Changes to a minibinder against a TIGR04076 family protein

The target is a TIGR04076 family protein, or possibly one domain of it: MAKRHPLKITVIKKLSSKEVYGHSLPEVSETMAAYCDRLEAGQEFRVDESGAMPAGFCTWAWHDIYPVVTTLRFGGDFPWMKKEGAAISCCSDGVRPVFFRIERAG

The starting design is an 80-residue minibinder: MIVRLKKDDVEVEVELPDDIDDENDIIDPQMVDDEEYGIFLVLVAVLKDGYAYDYSYIYDKKTGELYLYSSRRIPARFKR

Backbone model:
């Protein structure tokens, strides 16, 4: 019987395409905001022992990070992380990426 | 293997690859409502042999179509 750990997800950074690439992308709509408007840097989310997506989180980012969430929830660690119970991940938005710190909180 | 999920009077059946054969390896399957796109995102995770596998499906609420969206495997280090 595997123990389920609660998690904390922190939005640690948002980048504009100009910040990622050093210039604006001409393919991107002129009406698009420079940064992701669904999440804010410093925002925290809690994943309880049920593993459900926390209220207010982004569905697409949740899909992107779900294997990491699942791994951490069940006590797994990643070989590239020095700190046990932690991961750094991001959404798959190549235009306005958002970066997360994901940690066991229990 | 077949995993069944239900949300808001919608039931779905998702078929996992044949090498997923122990239901105890399947972790808290969930359906996530994305009202903006009119879908459920169906998430099925498996923890097996030191790996996390993720199988995701999209259920279109208007048409009833269910299709595989992604499947992924990453190595993981598990502590007992």
């Amino acid at each position: 019987m595997a123990k389920r750990h609660p998690l904390k997800i922190t939005v640690i950074k948002k980048l504009s395409s100009k910040e990622v690439y050093g210039h604006s992308l001409p393919e991107v709509s002129e009406t698009m905001a420079a940064y992701c408007d669904r999440l804010e840097a410093g925002q925290e989310f809690r994943v309880d022992e049920s593993g459900a997506m926390p209220a207010g989180f982004c569905t697409w980012a949740w899909h992107d990070i779900y294997p990491v969430v699942t791994t951490l929830r069940f006590g797994g660690d990643f070989p590239w992380m020095k700190k046990e119970g932690a991961a750094i991940s991001c959404c798959s938005d190549g235009v306005r990426p958002v970066f997360f710190r994901i940690e066991r909180a229990g | 293997m077949i995993v069944r999920l239900k949300k808001d009077d919608v039931e779905v059946e998702v078929e996992l690859p044949d090498d997923i054969d122990d239901e105890n390896d399947i972790i808290d399957p969930q359906m996530v409502d994305d009202e903006e796109y009119g879908i459920f995102l169906v998430l099925v995770a498996v923890l097996k042999d030191g790996y996390a596998y993720d199988y995701s499906y999209i259920y279109d609420k208007k048409t009833g179509e269910l299709y595989l969206y992604s499947s992924r495997r990453i190595p993981a280090r598990f502590k007992r």

All structures and shifts in binding described here are computed predictions, and none has been checked by measurement.

L43W appears strongly detrimental to predicted binding, so the starting design remains the running best. Binder Leu43, on strand 4, rests against Tyr66 in a target helix. The mutant cannot be placed on the target with confidence, so its contacts are unknown, but an indole ring may be too bulky for this spot.

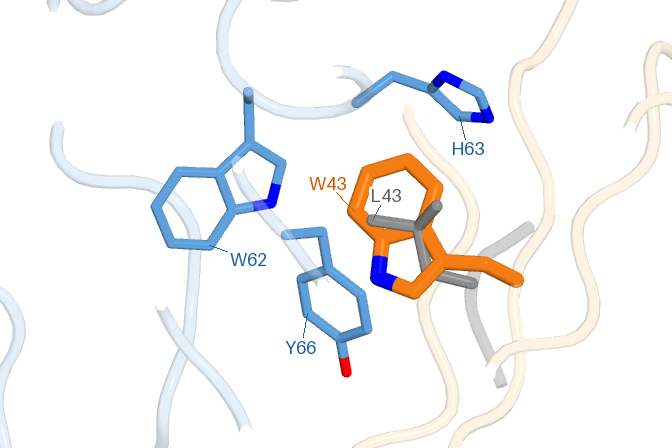
L43W near target Trp62, His63 and Tyr66, with the old side chain in gray, the new one in orange and target residues in blue. Throughout, dashed lines are the polar contacts of just the one model drawn; some don't hold up in repeat predictions, and the text doesn't count them.

Mutant R72L, modelled against the target, shows a loss in affinity and is dropped. Binder Arg72, on strand 6, hydrogen bonds to the side chain and backbone of target His63 and lies against His63 and Pro67. No reliable complex emerges for the mutant. A leucine side chain cannot form hydrogen bonds, which suggests that the position needs arginine's polarity or reach.

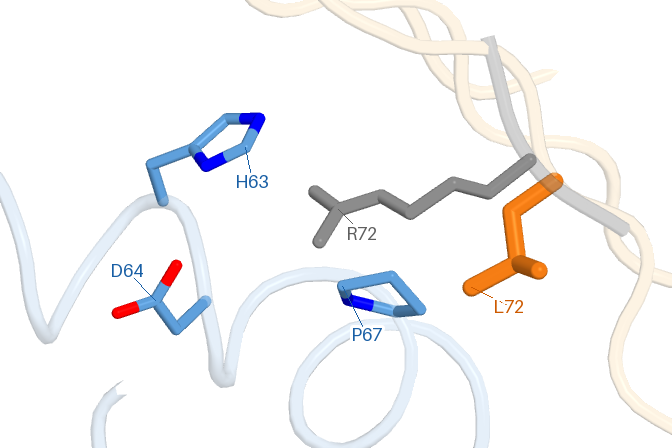
R72L with target His63, Asp64 and Pro67.

By the model's reckoning, the L41F/A45V mutant is a far stronger binder than the running best, and it takes over. Both positions lie on strand 4. Leu41 touches target Thr59 and His63, and Phe41 keeps these while adding Trp60. Ala45 meets only target Thr70, whereas Val45 also reaches Tyr66 and Pro67.

Elsewhere, binder Asp28 gains a backbone hydrogen bond to target Tyr66, and target Thr59 picks up packing from binder Val32 and a hydrogen bond from binder Asp34. Binder Arg72 loses its bond to the target's His63 backbone. The larger nonpolar side chains probably fill space against the helical surface, though neither change can be credited alone.

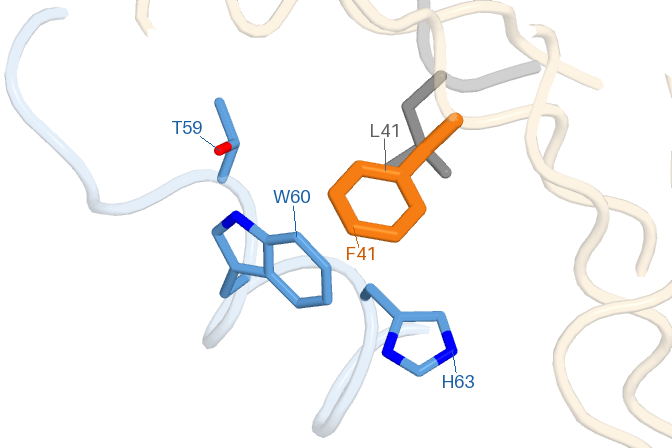
L41F with target Thr59, Trp60 and His63.

Within the binder, the D28S change increases predicted affinity for the target and is carried forward. Asp28, on strand 3, forms salt bridges with target Arg4 and Arg73. Ser28 trades these for hydrogen bonds to target Tyr66 and Arg73, keeping the backbone bond to Tyr66. Binder Ile26 replaces Ile27 against target Phe74, Ile27 also leaves target Thr70, and binder Gln30 loses its hydrogen bond to Tyr66. A small hydroxyl may fit this close approach better than a carboxylate, which is costly to strip of water.

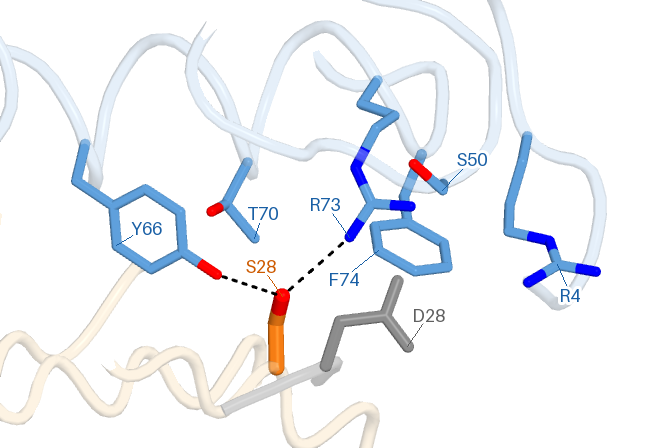
D28S with target Arg4, Tyr66, Arg73 and Phe74.

P75L appears highly detrimental to modelled binding and is discarded. Binder Pro75, on strand 6, sits against target Pro79 and Trp80, while leucine retains only Pro79. Binder Ala76 and Phe78 also lose touch with target Thr71 and Phe74, respectively, although binder Gln30 and Ile39 gain contacts. Proline plausibly both fits the tryptophan ring and holds the following loop in shape.

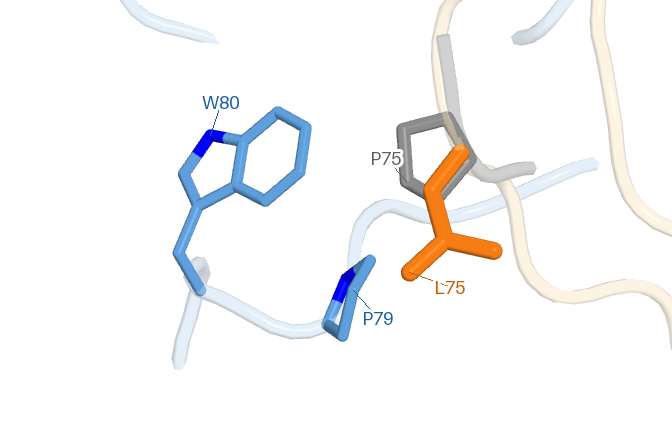
P75L with target Pro79 and Trp80.

For mutant L43S, the computed result is a loss in affinity, so leucine stays. In the running best, binder Leu43 contacts target His63 and Tyr66. Serine reaches only Tyr66, and binder Ala76 comes away from target Thr71. Serine is probably too small and polar to cover these rings.

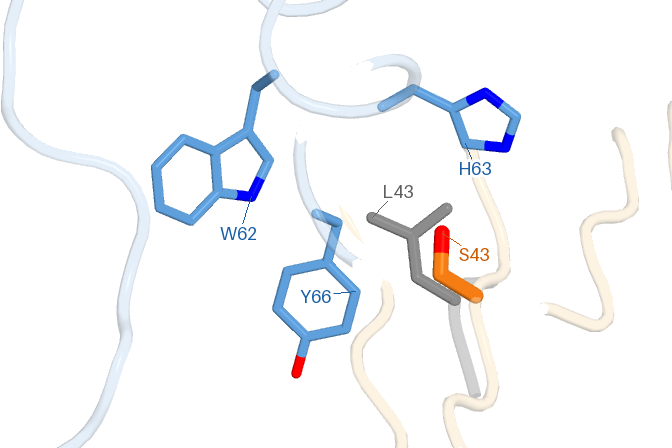
L43S with target Trp62, His63 and Tyr66.

The model rates the R77V mutant about as good a binder as the running best, which stands. In the binder's last loop, arginine and valine both make a backbone-to-backbone hydrogen bond with target Asp77. That bond does not involve the side chain, which may explain the tolerance.

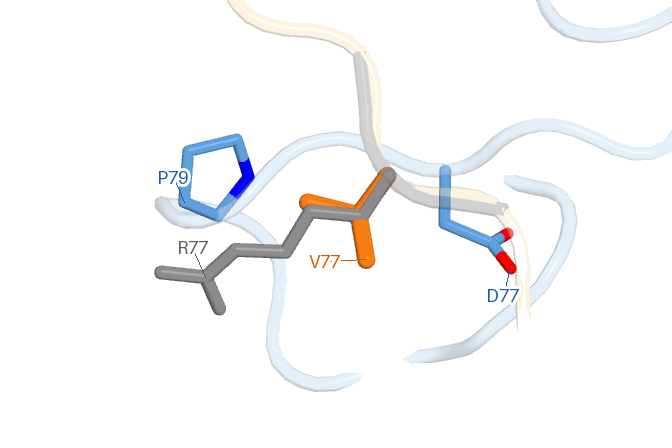
R77V with target Asp77 and Pro79.

The Q30E change leaves the binder's predicted affinity about the same and is not kept. Gln30, on strand 3, hydrogen bonds to target Trp62 and the Gly51 backbone and leans on Tyr66. Glutamate preserves the Trp62 and Tyr66 contacts, touches Ala52, and bonds to the Met53 backbone in place of Gly51. The exchange seems to be an even one.

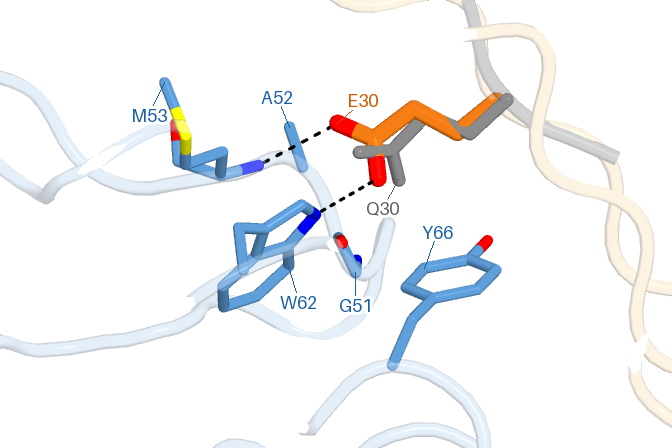
Q30E with target Gly51, Ala52, Met53, Trp62 and Tyr66.

F78E appears detrimental to computed binding and is set aside. Binder Phe78, in the last loop, lies across target Met1, Phe74, Gly75 and Gly76. Glutamate finds no lasting contact, and the salt bridge from binder Lys79 to target Glu84 disappears. A flat ring can cover the backbone that glycines leave exposed, whereas a carboxylate likely prefers water.

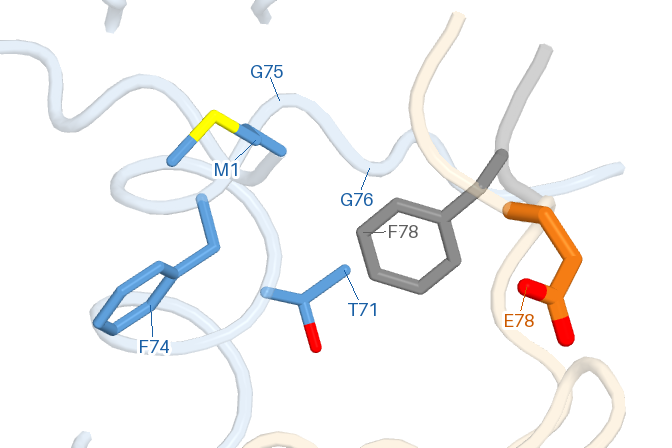
F78E with target Met1, Phe74, Gly75 and Gly76.

Mutant F41M/A76V, modelled against the target, shows essentially no change in affinity, and the running best holds. Met41 keeps the contacts of Phe41 with target Trp60 and His63 but gives up Thr59. In the last loop, Val76 retains alanine's contact with target Thr71 and adds target Phe78. Binder Gln30 gains a bond to the target's Met53 backbone and binder Ile39 meets Trp60, while binder Val32 and Ile74 leave target Thr59 and Pro67, respectively. Gains and losses may cancel, but the separate effects of the changes are unknown.

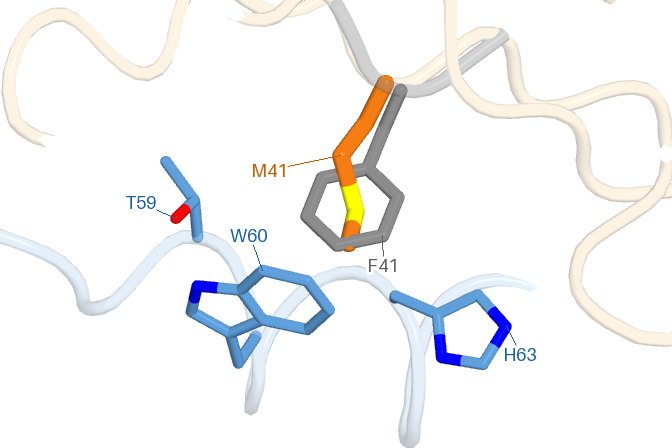
F41M with target Thr59, Trp60 and His63.

By the model's reckoning, the D34T mutant binds about as well as the running best, and it is not adopted. Binder Asp34, on strand 3, hydrogen bonds to target Thr59 and Trp60, while threonine only grazes Thr59. A new hydrogen bond from binder Tyr37 to target Arg38 may compensate, or the lost bonds may contribute little.

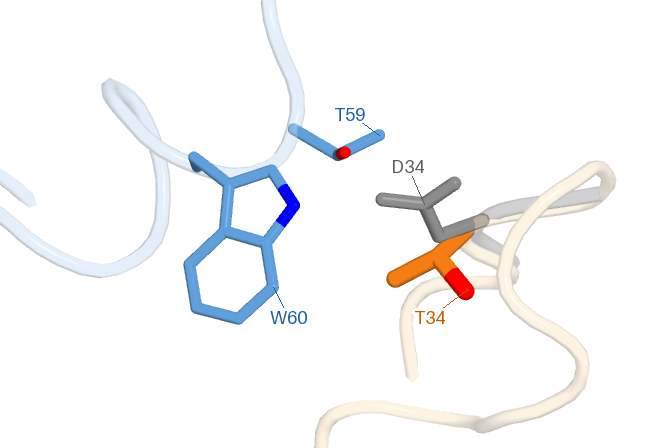
D34T with target Thr59 and Trp60.

Within the binder, the D54Y change raises expected affinity, giving a new running best. Asp54, on strand 5, touches only target Pro67. Tyrosine spreads over target His63, Tyr66 and Pro67 and hydrogen bonds to the His63 backbone. Binder Ser56 also settles against His63, while binder Leu47 leaves target Thr71. The gain plausibly comes from replacing a charge on this ring-rich surface with an aromatic group whose hydroxyl can reach the backbone.

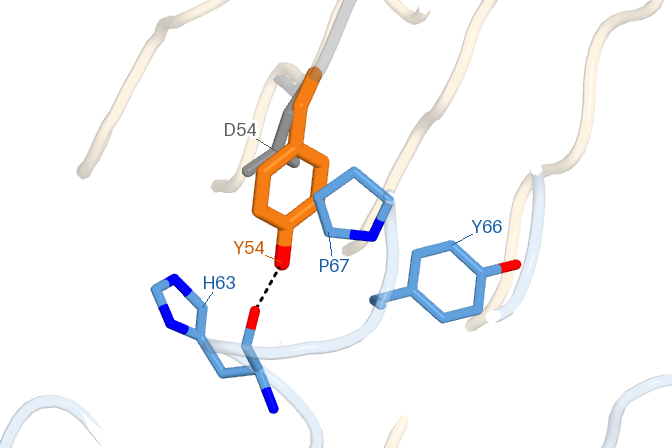
D54Y with target His63, Tyr66 and Pro67.

L43I appears inconsequential for predicted binding, and leucine is retained. Isoleucine keeps the contact with target Tyr66 and loses that with His63. Serine does the same yet fares worse, so nonpolar bulk of about this size probably matters more than the His63 contact itself.

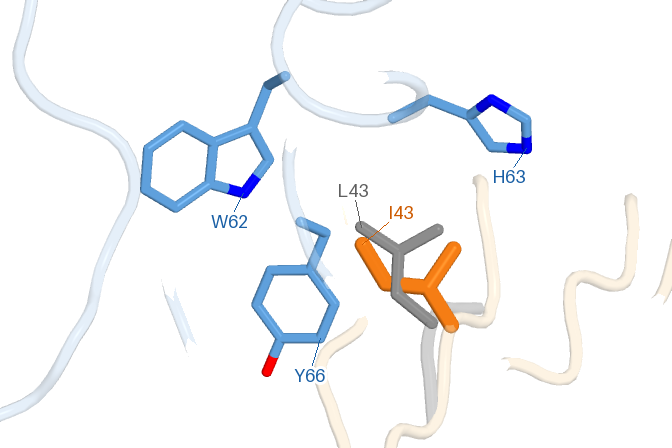
L43I with target Trp62, His63 and Tyr66.

For mutant D34E, the calculation gives about the same affinity, so aspartate stays. Glutamate still hydrogen bonds to target Thr59 but only rests against Trp60, and binder Tyr54 loses its packing against target His63. Together with D34T, this suggests that the exact bonding at position 34 matters little.

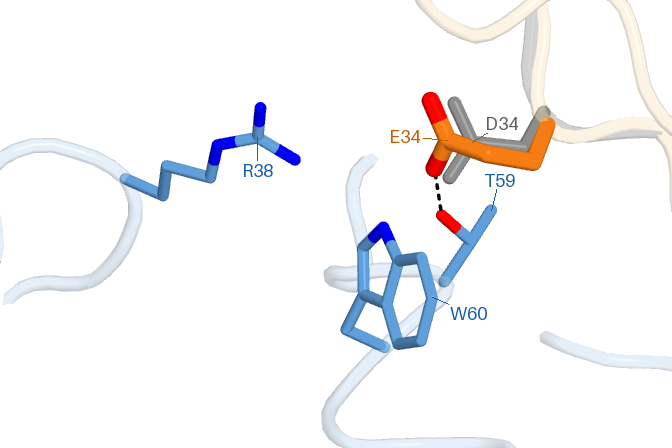
D34E with target Arg38, Thr59 and Trp60.

In the model, the R77M mutant is roughly as good a binder as the running best and does not replace it. Binder Arg77 now touches target Pro79 as well as making its backbone bond to target Asp77. Methionine keeps both and adds packing against target Asp77 and Phe78. The contacts do not explain why this brings no benefit.

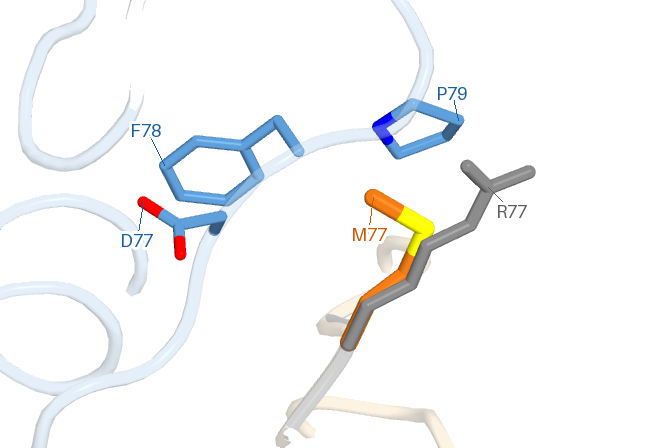
R77M with target Asp77, Phe78 and Pro79.

The R77D change decreases the binder's predicted affinity and is rejected. The backbone bond to target Asp77 survives, but the contact with target Pro79 goes. Valine lacks that contact too and is tolerated, so the likelier cause is repulsion between the new carboxylate and the target's Asp77.

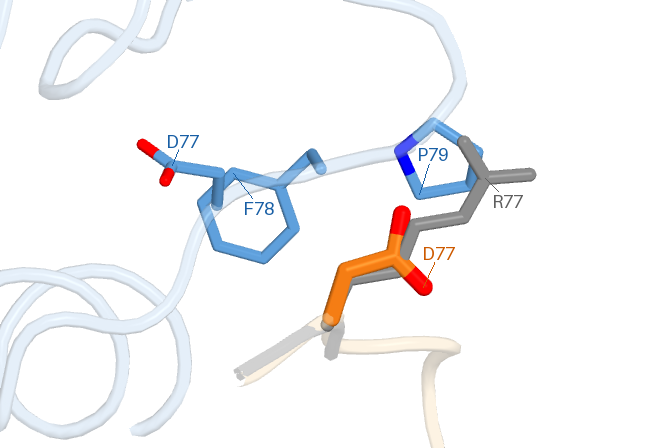
R77D with target Asp77, Phe78 and Pro79.

The overall best design carries D28S/L41F/A45V/D54Y. Its interface is modelled with confidence, and it is predicted to bind far better than the starting design.

Its sequence is: MIVRLKKDDVEVEVELPDDIDDENDIISPQMVDDEEYGIFFVLVVVLKDGYAYYYSYIYDKKTGELYLYSSRRIPARFKR

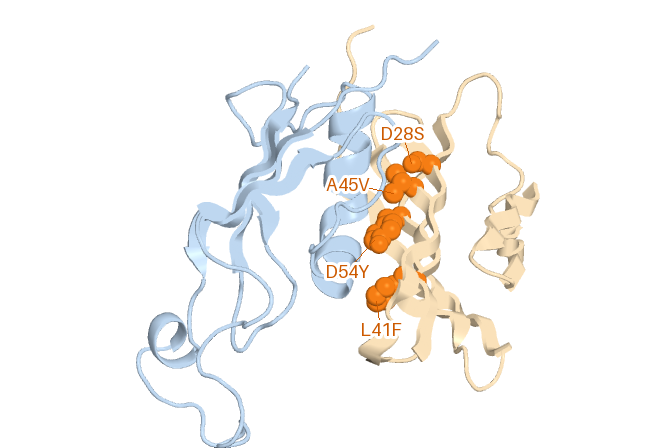
The whole final complex, with the target in pale blue, the binder in pale orange and the D28S/L41F/A45V/D54Y side chains as orange spheres.

The predictions favor a binder whose strands cover the target's helical surface from Thr59 to Thr70 with well-fitted nonpolar and aromatic side chains. On the binder, this means Phe41 together with Val45, a medium-sized leucine or isoleucine at 43, and a tyrosine at 54 that both packs and hydrogen bonds. Around that core, they favor serine over aspartate at binder position 28, facing target Tyr66 and Arg73, and arginine over leucine at 72, which in the final design bonds to the target's Asp64 backbone. They also favor keeping binder Pro75 against target Pro79 and Trp80, and binder Phe78 across target Phe74 to Gly76.

Binder positions 30 and 34 tolerate the polar alternatives tried, and 77 accepts valine or methionine. The changes to avoid are tryptophan or serine at 43, leucine at 72 or 75, and an acidic side chain at 77 or 78.